# Mutating a nanobody against a Spiroplasma acyl carrier protein

The target is an acyl carrier protein from an unclassified Spiroplasma.

Target sequence: MNWLAEIAKLLKEKKGIKVKISLETNFRNLGLDSLELMDLIILAEEEYKFRIPDNKLSDINTVQDLIIIIEEVVNSNS

Starting nanobody, numbered sequentially along the chain: QVQLQESGGGLVQAGGSLRLSCAVSGSYSDDTVFGWYRQAPGKQREFVASIALSGRTSYRDSVKGRFTISRDNAKNTVYLQMNSLKPEDTAVYYCNALEGYDLGEDEEYQYWGQGTQVTVSS

The two are predicted to dock like this:
């Protein structure tokens, strides 16, 4: 799964964000507050059928932080 | 636009060490993050480690403390030092460069090497 592309699509569809993003992009620099970031995470969990443990949510600041956690969760369920 | 060439794979006994190299050529943006991924037979490709041009690194939890990613800017080469190798580290290791995703153009700028086999025997 290409998670950068999937997160980009969610950002465009659900939040209207149309800028270039990279693994180093911080969600606050995209204008997302903590509540909006949680909404994005919930959308991803529902769309792709995974669950991020609550104790890892505070570790998510950049796009890469999110992708690393998603990949670990998705691969451990297989 | 970016070309990646891995080397340094091979057969090693458990507890041993290997250093993988990824020669980088071509043009890439300042936002580029280089990384190593691996894929074992019958499994999905998984993240191992990454290094941004700023020097910021990230690691998969299962390799923290055993693997070290580094970059030699003068040689345009990314390294993965793998210590305390385990049989579960056996996989094809791929070098990766990810410049980003342009939401306005719906274009991703990502490049992969051909892979190098690492086999860890017990």
């Amino acid at each position: 799964m290409n998670w950068l592309a999937e997160i980009a699509k969610l950002l465009k569809e659900k939040k209207g964000i149309k800028v270039k993003i990279s693994l180093e992009t911080n969600f606050r620099n995209l204008g997302l507050d903590s509540l909006e970031l949680m909404d994005l995470i919930i959308l991803a969990e529902e769309e792709y059928k995974f669950r991020i443990p609550d104790n890892k949510l505070s570790d998510i600041n950049t796009v890469q932080d999110l992708i690393i956690i998603i990949e670990e969760v998705v691969n451990s369920n297989s | 636009q970016v070309q990646l060439q891995e080397s340094g794979g091979g057969l090693v006994q458990a507890g041993g060490s290997l250093r993988l190299s990824c020669a980088v050529s071509g043009s890439y943006s300042d936002d580029t993050v280089f990384g190593w991924y691996r894929q074992a037979p019958g499994k999905q490709r998984e993240f191992v480690a990454s290094i941004a041009l700023s020097g910021r690194t990230s690691y998969r939890d299962s390799v923290k403390g055993r693997f070290t990613i580094s970059r030699d800017n003068a040689k345009n080469t990314v390294y993965l030092q793998m210590n305390s190798l385990k049989p579960e580290d056996t996989a094809v290791y791929y070098c990766n460069a990810l410049e980003g995703y342009d939401l306005g153009e719906d274009e991703e700028y990502q490049y992969w090497g051909q892979g190098t086999q690492v086999t860890v025997s017990s």

All structures and effects described here are model predictions, and none has been checked by experiment.

## Trial 1: E108L

Glu108 lies in the nanobody's CDR3 and has no assignable contacts, because the starting design cannot be placed reliably on the target. Leucine is predicted to improve binding greatly, and this variant becomes the current lead. A defined complex emerges, with Leu108 against the target's Asn2. An uncharged side chain probably settles there more easily than a carboxylate, which is costly to shield from water.

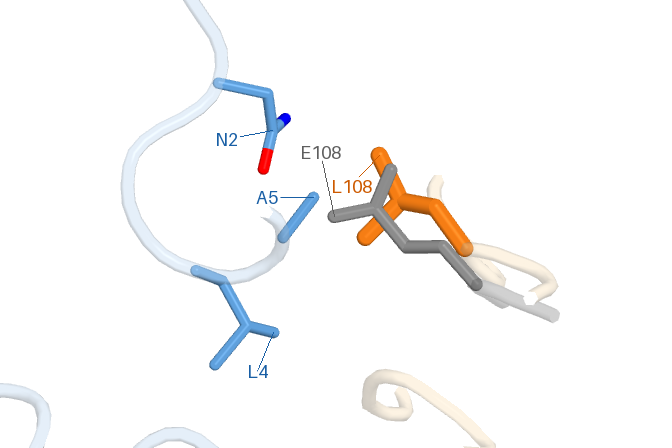
E108L near the target's Asn2, Leu4 and Ala5, with the old side chain gray, the new one orange and target residues blue. These views use one predicted model apiece and draw its polar contacts as dashes; the discussion ignores those that don't recur across predictions.

## Trial 2: L108I

Leu108, resting against the target's Asn2, becomes its isomer isoleucine. This is expected to reduce affinity, so leucine stays. Ile108 only grazes Asn2, and although the nanobody's Ser54 gains a hydrogen bond to target Glu24, its Leu103 loses a backbone hydrogen bond to target Lys12. Branching closer to the backbone may shift the loop, suggesting that shape matters as well as hydrophobicity.

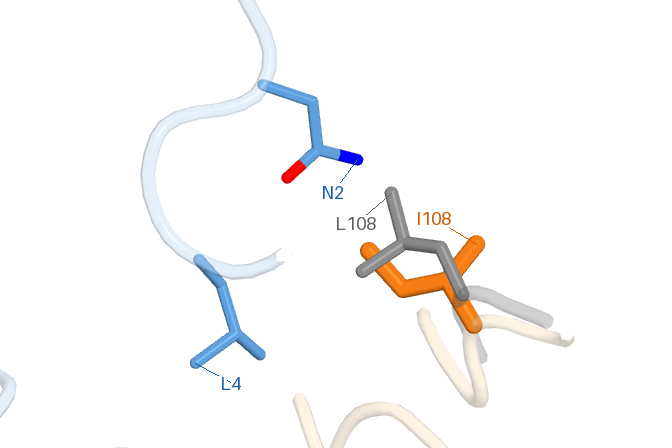
L108I beside the target's Asn2 and Leu4.

## Trial 3: S50A/S58N/E99R

In CDR2, Ser50 hydrogen-bonds to the target's Gln64, and Ser58 brushes Gln64 and Ile68. Glu99 in CDR3 lightly touches target Lys20 and Ser22. The combination is predicted to impair binding severely and is dropped. No reliable complex remains. Losing the Ser50 hydroxyl or bringing arginine near Lys20 could be responsible, but neither is tested alone.

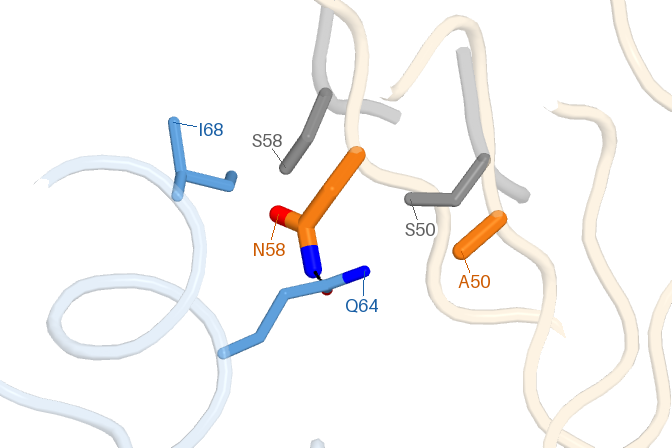
S58N and S50A with the target's Gln64 and Ile68.

## Trial 4: S54D/L103F

Ser54 in CDR2 just reaches the target's Glu24. Leu103 in CDR3 nestles among target Ala8, Lys12, Ile17, Lys18 and Ile21, and its backbone hydrogen-bonds to Lys12. The pair is predicted to be very harmful, and the current lead stands. The binding mode becomes uncertain: phenylalanine may overfill the leucine's niche, while aspartate may repel Glu24.

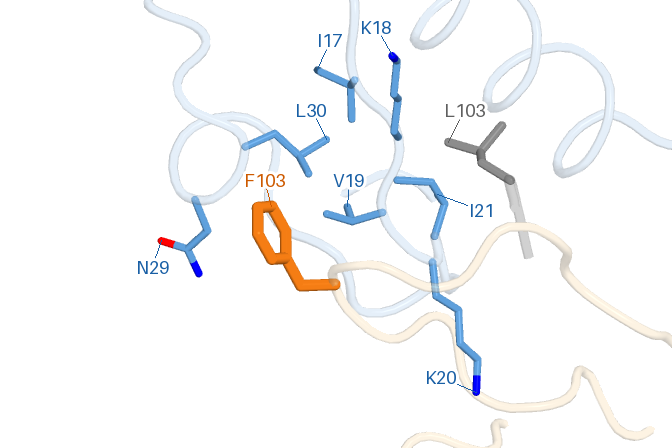
L103F overlaid on the earlier design's pose, with target residues Ile17 to Ile21, Asn29 and Leu30.

## Trial 5: D31L/L98Y/D102Y

Asp31 in CDR1 lies against the target's Ser22. In CDR3, Leu98 contacts target Leu4 and Leu23, and Asp102 skims Lys20. These mutations are expected to reduce affinity sharply and are discarded. The nanobody loses its defined position, perhaps because tyrosine crowds the two target leucines or because two acids disappear near a lysine-rich loop.

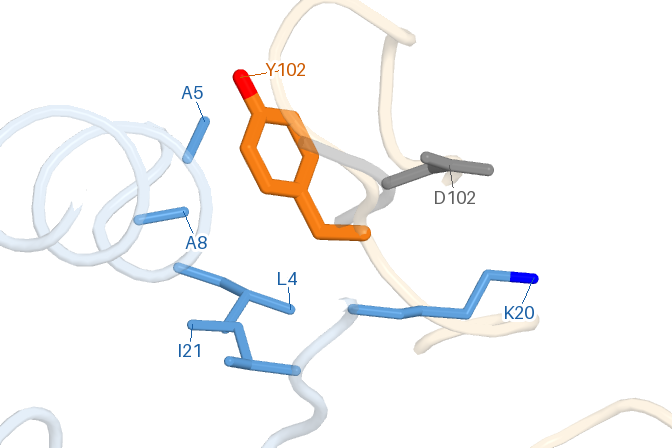
D102Y with the target's Leu4, Ala5, Ala8, Lys20 and Ile21.

## Trial 6: S58N/G104E

Ser58 makes slight contact with the target's Gln64 and Ile68, as does Gly104 in CDR3 with target Lys18. Together the mutations are predicted to be helpful, and both enter the current lead. Asn58 hydrogen-bonds to Gln64 and sits against both it and Ile68, whereas Glu104 still only grazes Lys18. The longer reach of the amide is a plausible explanation, though the glutamate's charge may contribute. S58N also featured in trial 3, which shows how a combined result can mislead about one mutation.

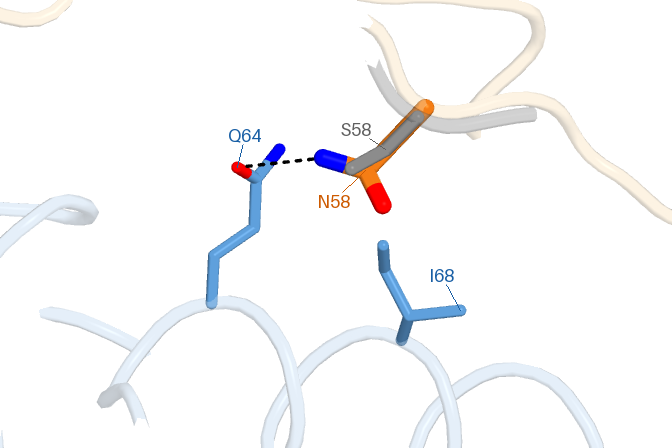
S58N beside the target's Gln64 and Ile68.

## Trial 7: N58D/G100T/L103F

Asn58 engages the target's Gln64 and Ile68, and Leu103 occupies its niche between target Ala8 and Ile21. Gly100 in CDR3 lightly touches target Leu4 and Lys20 to Ser22. A severe impairment of binding is predicted, so none is kept. The placement is no longer trustworthy. Aspartate lacks asparagine's side-chain hydrogen-bond donor, and threonine may not fit where glycine did. L103F has now appeared in two damaging sets, making it suspect without proving it responsible.

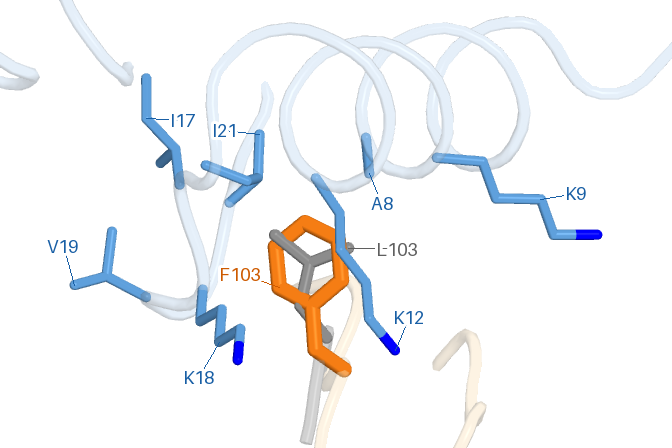
L103F among the target's Ala8, Lys9, Lys12, Ile17, Lys18, Val19 and Ile21.

## Trial 8: R56L

Arg56 in CDR2 forms a salt bridge with the target's Asp65. Leucine in its place is predicted to be harmful, and arginine is retained. Leu56 makes no lasting contact with the target. This acidic patch apparently rewards a long, positively charged side chain.

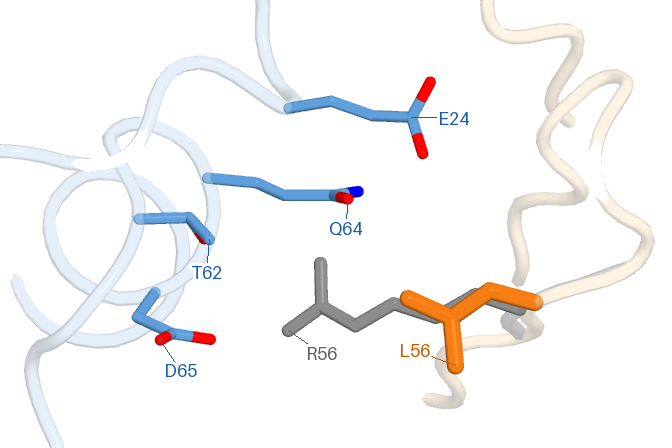
R56L with the target's Glu24, Thr62, Gln64 and Asp65.

## Trial 9: R56L/Y101I/D102L

Arg56 pairs with the target's Asp65, and Asp102 brushes target Lys20. Tyr101 in CDR3 covers the target helix at Leu4, Ala5, Ala8 and Lys9, and makes a backbone-to-backbone hydrogen bond with Ile21. The trio is expected to reduce affinity drastically and is set aside. No dependable complex is found. Since R56L alone was milder, the CDR3 mutations probably add damage, perhaps because isoleucine cannot cover the helix as the ring does.

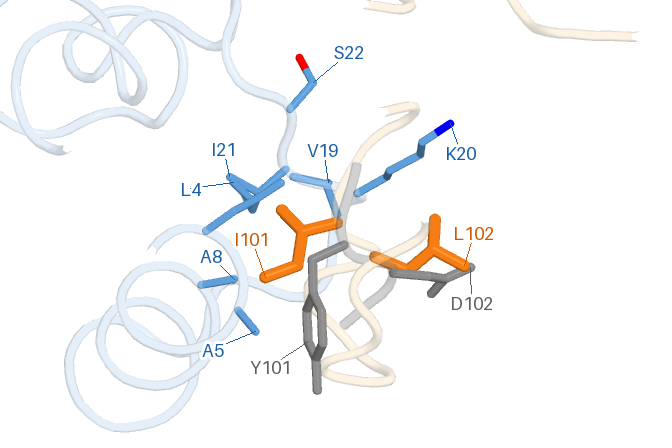
Y101I and D102L overlaid on the earlier design's pose, with the target's Leu4, Ala5, Ala8 and Val19 to Ser22.

## Trial 10: L98I

Leu98 touches the target's Leu4 and Leu23. Isoleucine is predicted to be harmless but no real gain, so the current lead is unchanged. Ile98 keeps only the Leu23 contact, and the nanobody's Tyr101 loses touch with target Lys9. Those two lost contacts seem dispensable.

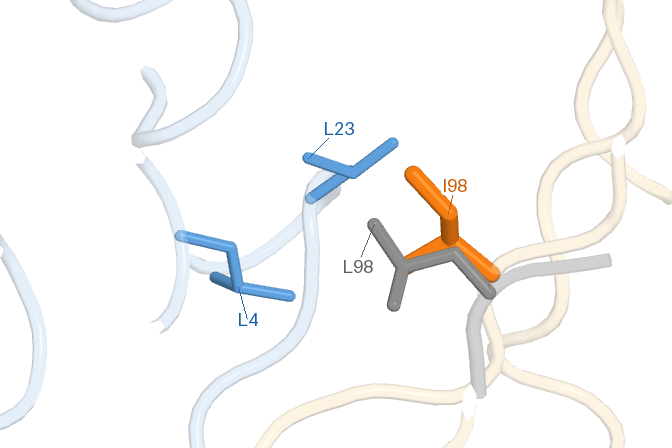
L98I with the target's Leu4 and Leu23.

## Trial 11: V33F/D106K

Val33 in CDR1 sits against the target's Leu23 and Glu24, while Asp106 in CDR3 has no persistent target contact. The pair is predicted to impair binding heavily and is not adopted. The modelled complex becomes unreliable. Phenylalanine may be too large for the valine's space, although the charge reversal could also matter.

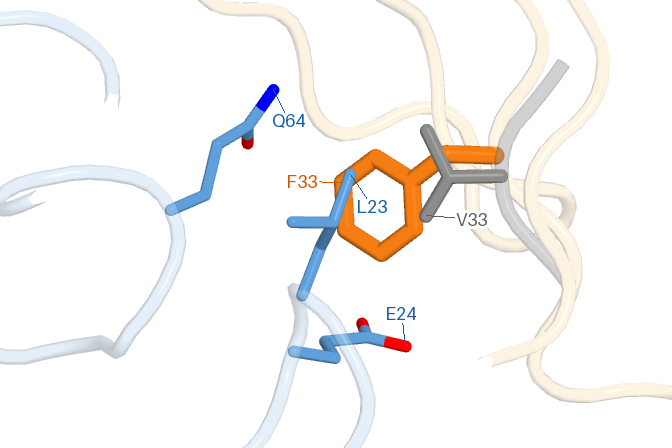
V33F near the target's Leu23, Glu24 and Gln64.

## Trial 12: E105K

Glu105 in CDR3 makes no regular contact with the target. Reversing its charge is expected to leave affinity about the same, and glutamate stays. Lys105 finds no partner either, which probably explains the tolerance. The framework's Phe47 loses contact with target Ile68, at no evident cost.

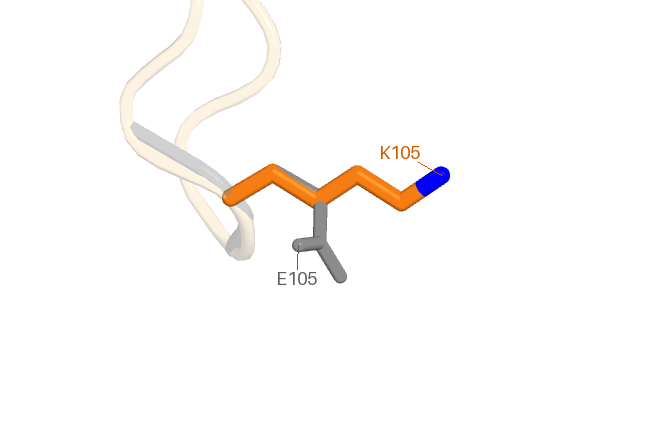
E105K, with no target residue close enough to be drawn.

## Trial 13: V33P/D102Q/E104H

Val33 contacts the target's Leu23 and Glu24, while Asp102 and Glu104 skim target Lys20 and Lys18, respectively. This set is predicted to be highly harmful and is dropped. The nanobody has no clear placement. Proline may distort the backbone, and the other mutations remove negative charge near two lysines, but their effects cannot be separated.

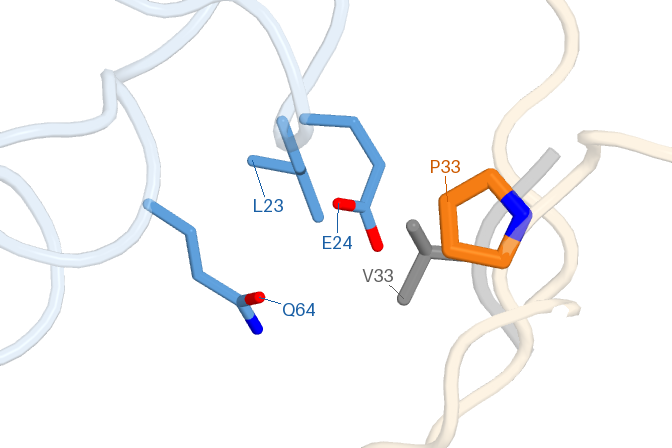
V33P overlaid on the earlier design's pose, with the target's Leu23, Glu24 and Gln64.

## Trial 14: S29D/D31L

In CDR1, Ser29 grazes the target's Lys20 and Asp31 rests on target Ser22. A large reduction in affinity is expected, so both original residues remain. The binding mode is again unresolved. D31L, shared with trial 5, may put a nonpolar group where a polar one is preferred, but it is never tested alone.

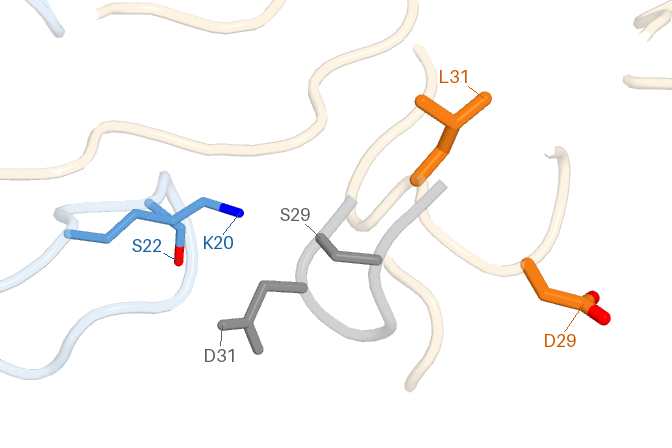
D31L and S29D overlaid on the earlier design's pose, with the target's Lys20 and Ser22.

## Trial 15: Y101H

Tyr101 spans the target's Leu4, Ala5, Ala8 and Lys9, with its backbone bonded to target Ile21. Histidine is predicted to impair binding greatly, and tyrosine is kept. This single mutation leaves no credible complex. The smaller, more polar ring probably covers the helix poorly, consistent with the result for the set containing Y101I.

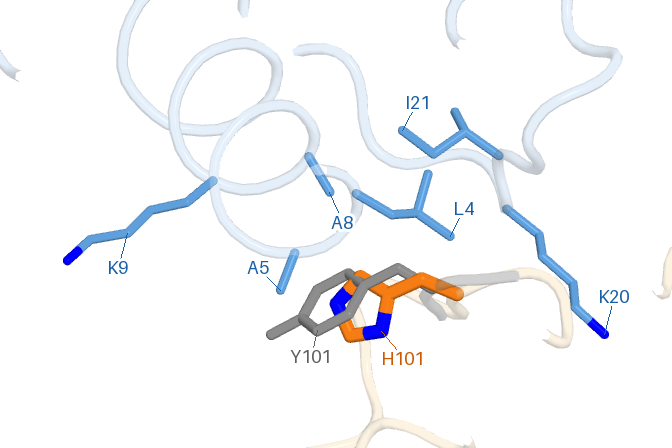
Y101H with the target's Leu4, Ala5, Ala8, Lys9, Lys20 and Ile21.

## Trial 16: L98I/E107K/Q110D

All three positions lie in CDR3. Leu98 touches the target's Leu4 and Leu23, Glu107 has no stable target contact, and Gln110 hydrogen-bonds to target Asn2. The combination is expected to enhance affinity and becomes the current lead. Ile98 retains Leu23, Lys107 has no steady partner, Asp110 only brushes Asn2, and the nanobody's Leu108 now reaches target Leu4. L98I alone was neutral, so the gain probably involves the other mutations, although the contacts do not clearly explain it.

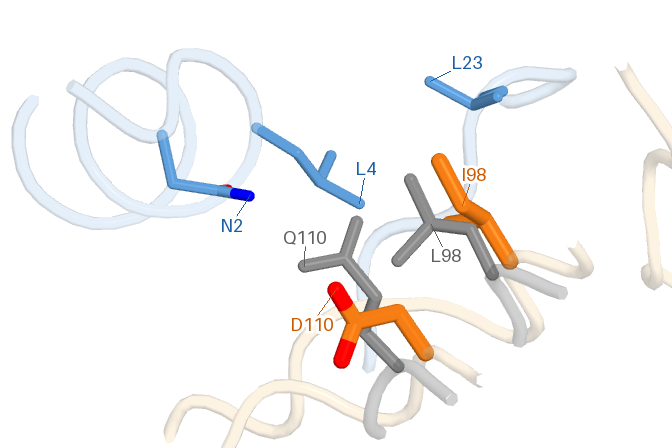
L98I and Q110D with the target's Asn2, Leu4 and Leu23.

## The resulting design

The best design is that of trial 16, carrying S58N/L98I/G104E/E107K/E108L/Q110D. It is predicted to bind far better than the start, with a confidently modelled interface.

Final sequence: QVQLQESGGGLVQAGGSLRLSCAVSGSYSDDTVFGWYRQAPGKQREFVASIALSGRTNYRDSVKGRFTISRDNAKNTVYLQMNSLKPEDTAVYYCNAIEGYDLEEDKLYDYWGQGTQVTVSS

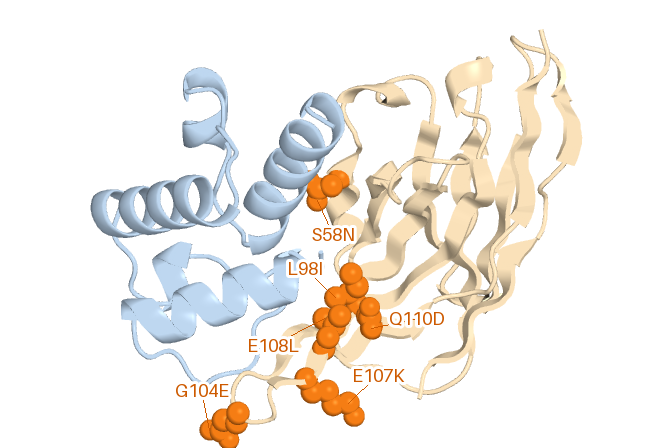
The final complex, with the target pale blue, the nanobody pale orange and side chains that differ from the start as orange spheres.

## What this target wants from a binder

The predictions favor closely fitted hydrophobic side chains in CDR3. Tyr101 lays a large ring over the target's Leu4, Ala5 and Ala8, and its backbone bonds to Ile21. Leu103 fills the niche between target Ala8, Lys12, Ile17, Lys18 and Ile21. Position 108, against target Asn2 and Leu4, prefers leucine to glutamate or isoleucine. Target Leu23 is met by Val33 and by either leucine or isoleucine at 98.

Elsewhere, the predictions favor polar partners. Ser50 and Asn58 hydrogen-bond to the target's Gln64, with Asn58 and Phe47 contacting Ile68, and Asp31 lies against target Ser22. Position 56 suits arginine, which pairs with target Asp65 earlier and Glu24 in the final model. The framework's Asp61 forms a salt bridge with target Lys56 and a backbone hydrogen bond with Glu72, despite the latter's like charge.

The clearest mutations to avoid are Y101H, R56L and L108I, each predicted to be harmful alone. Phenylalanine at 33 or 103, leucine at 31 and loss of the acid at 102 also look risky, though that evidence comes only from combinations.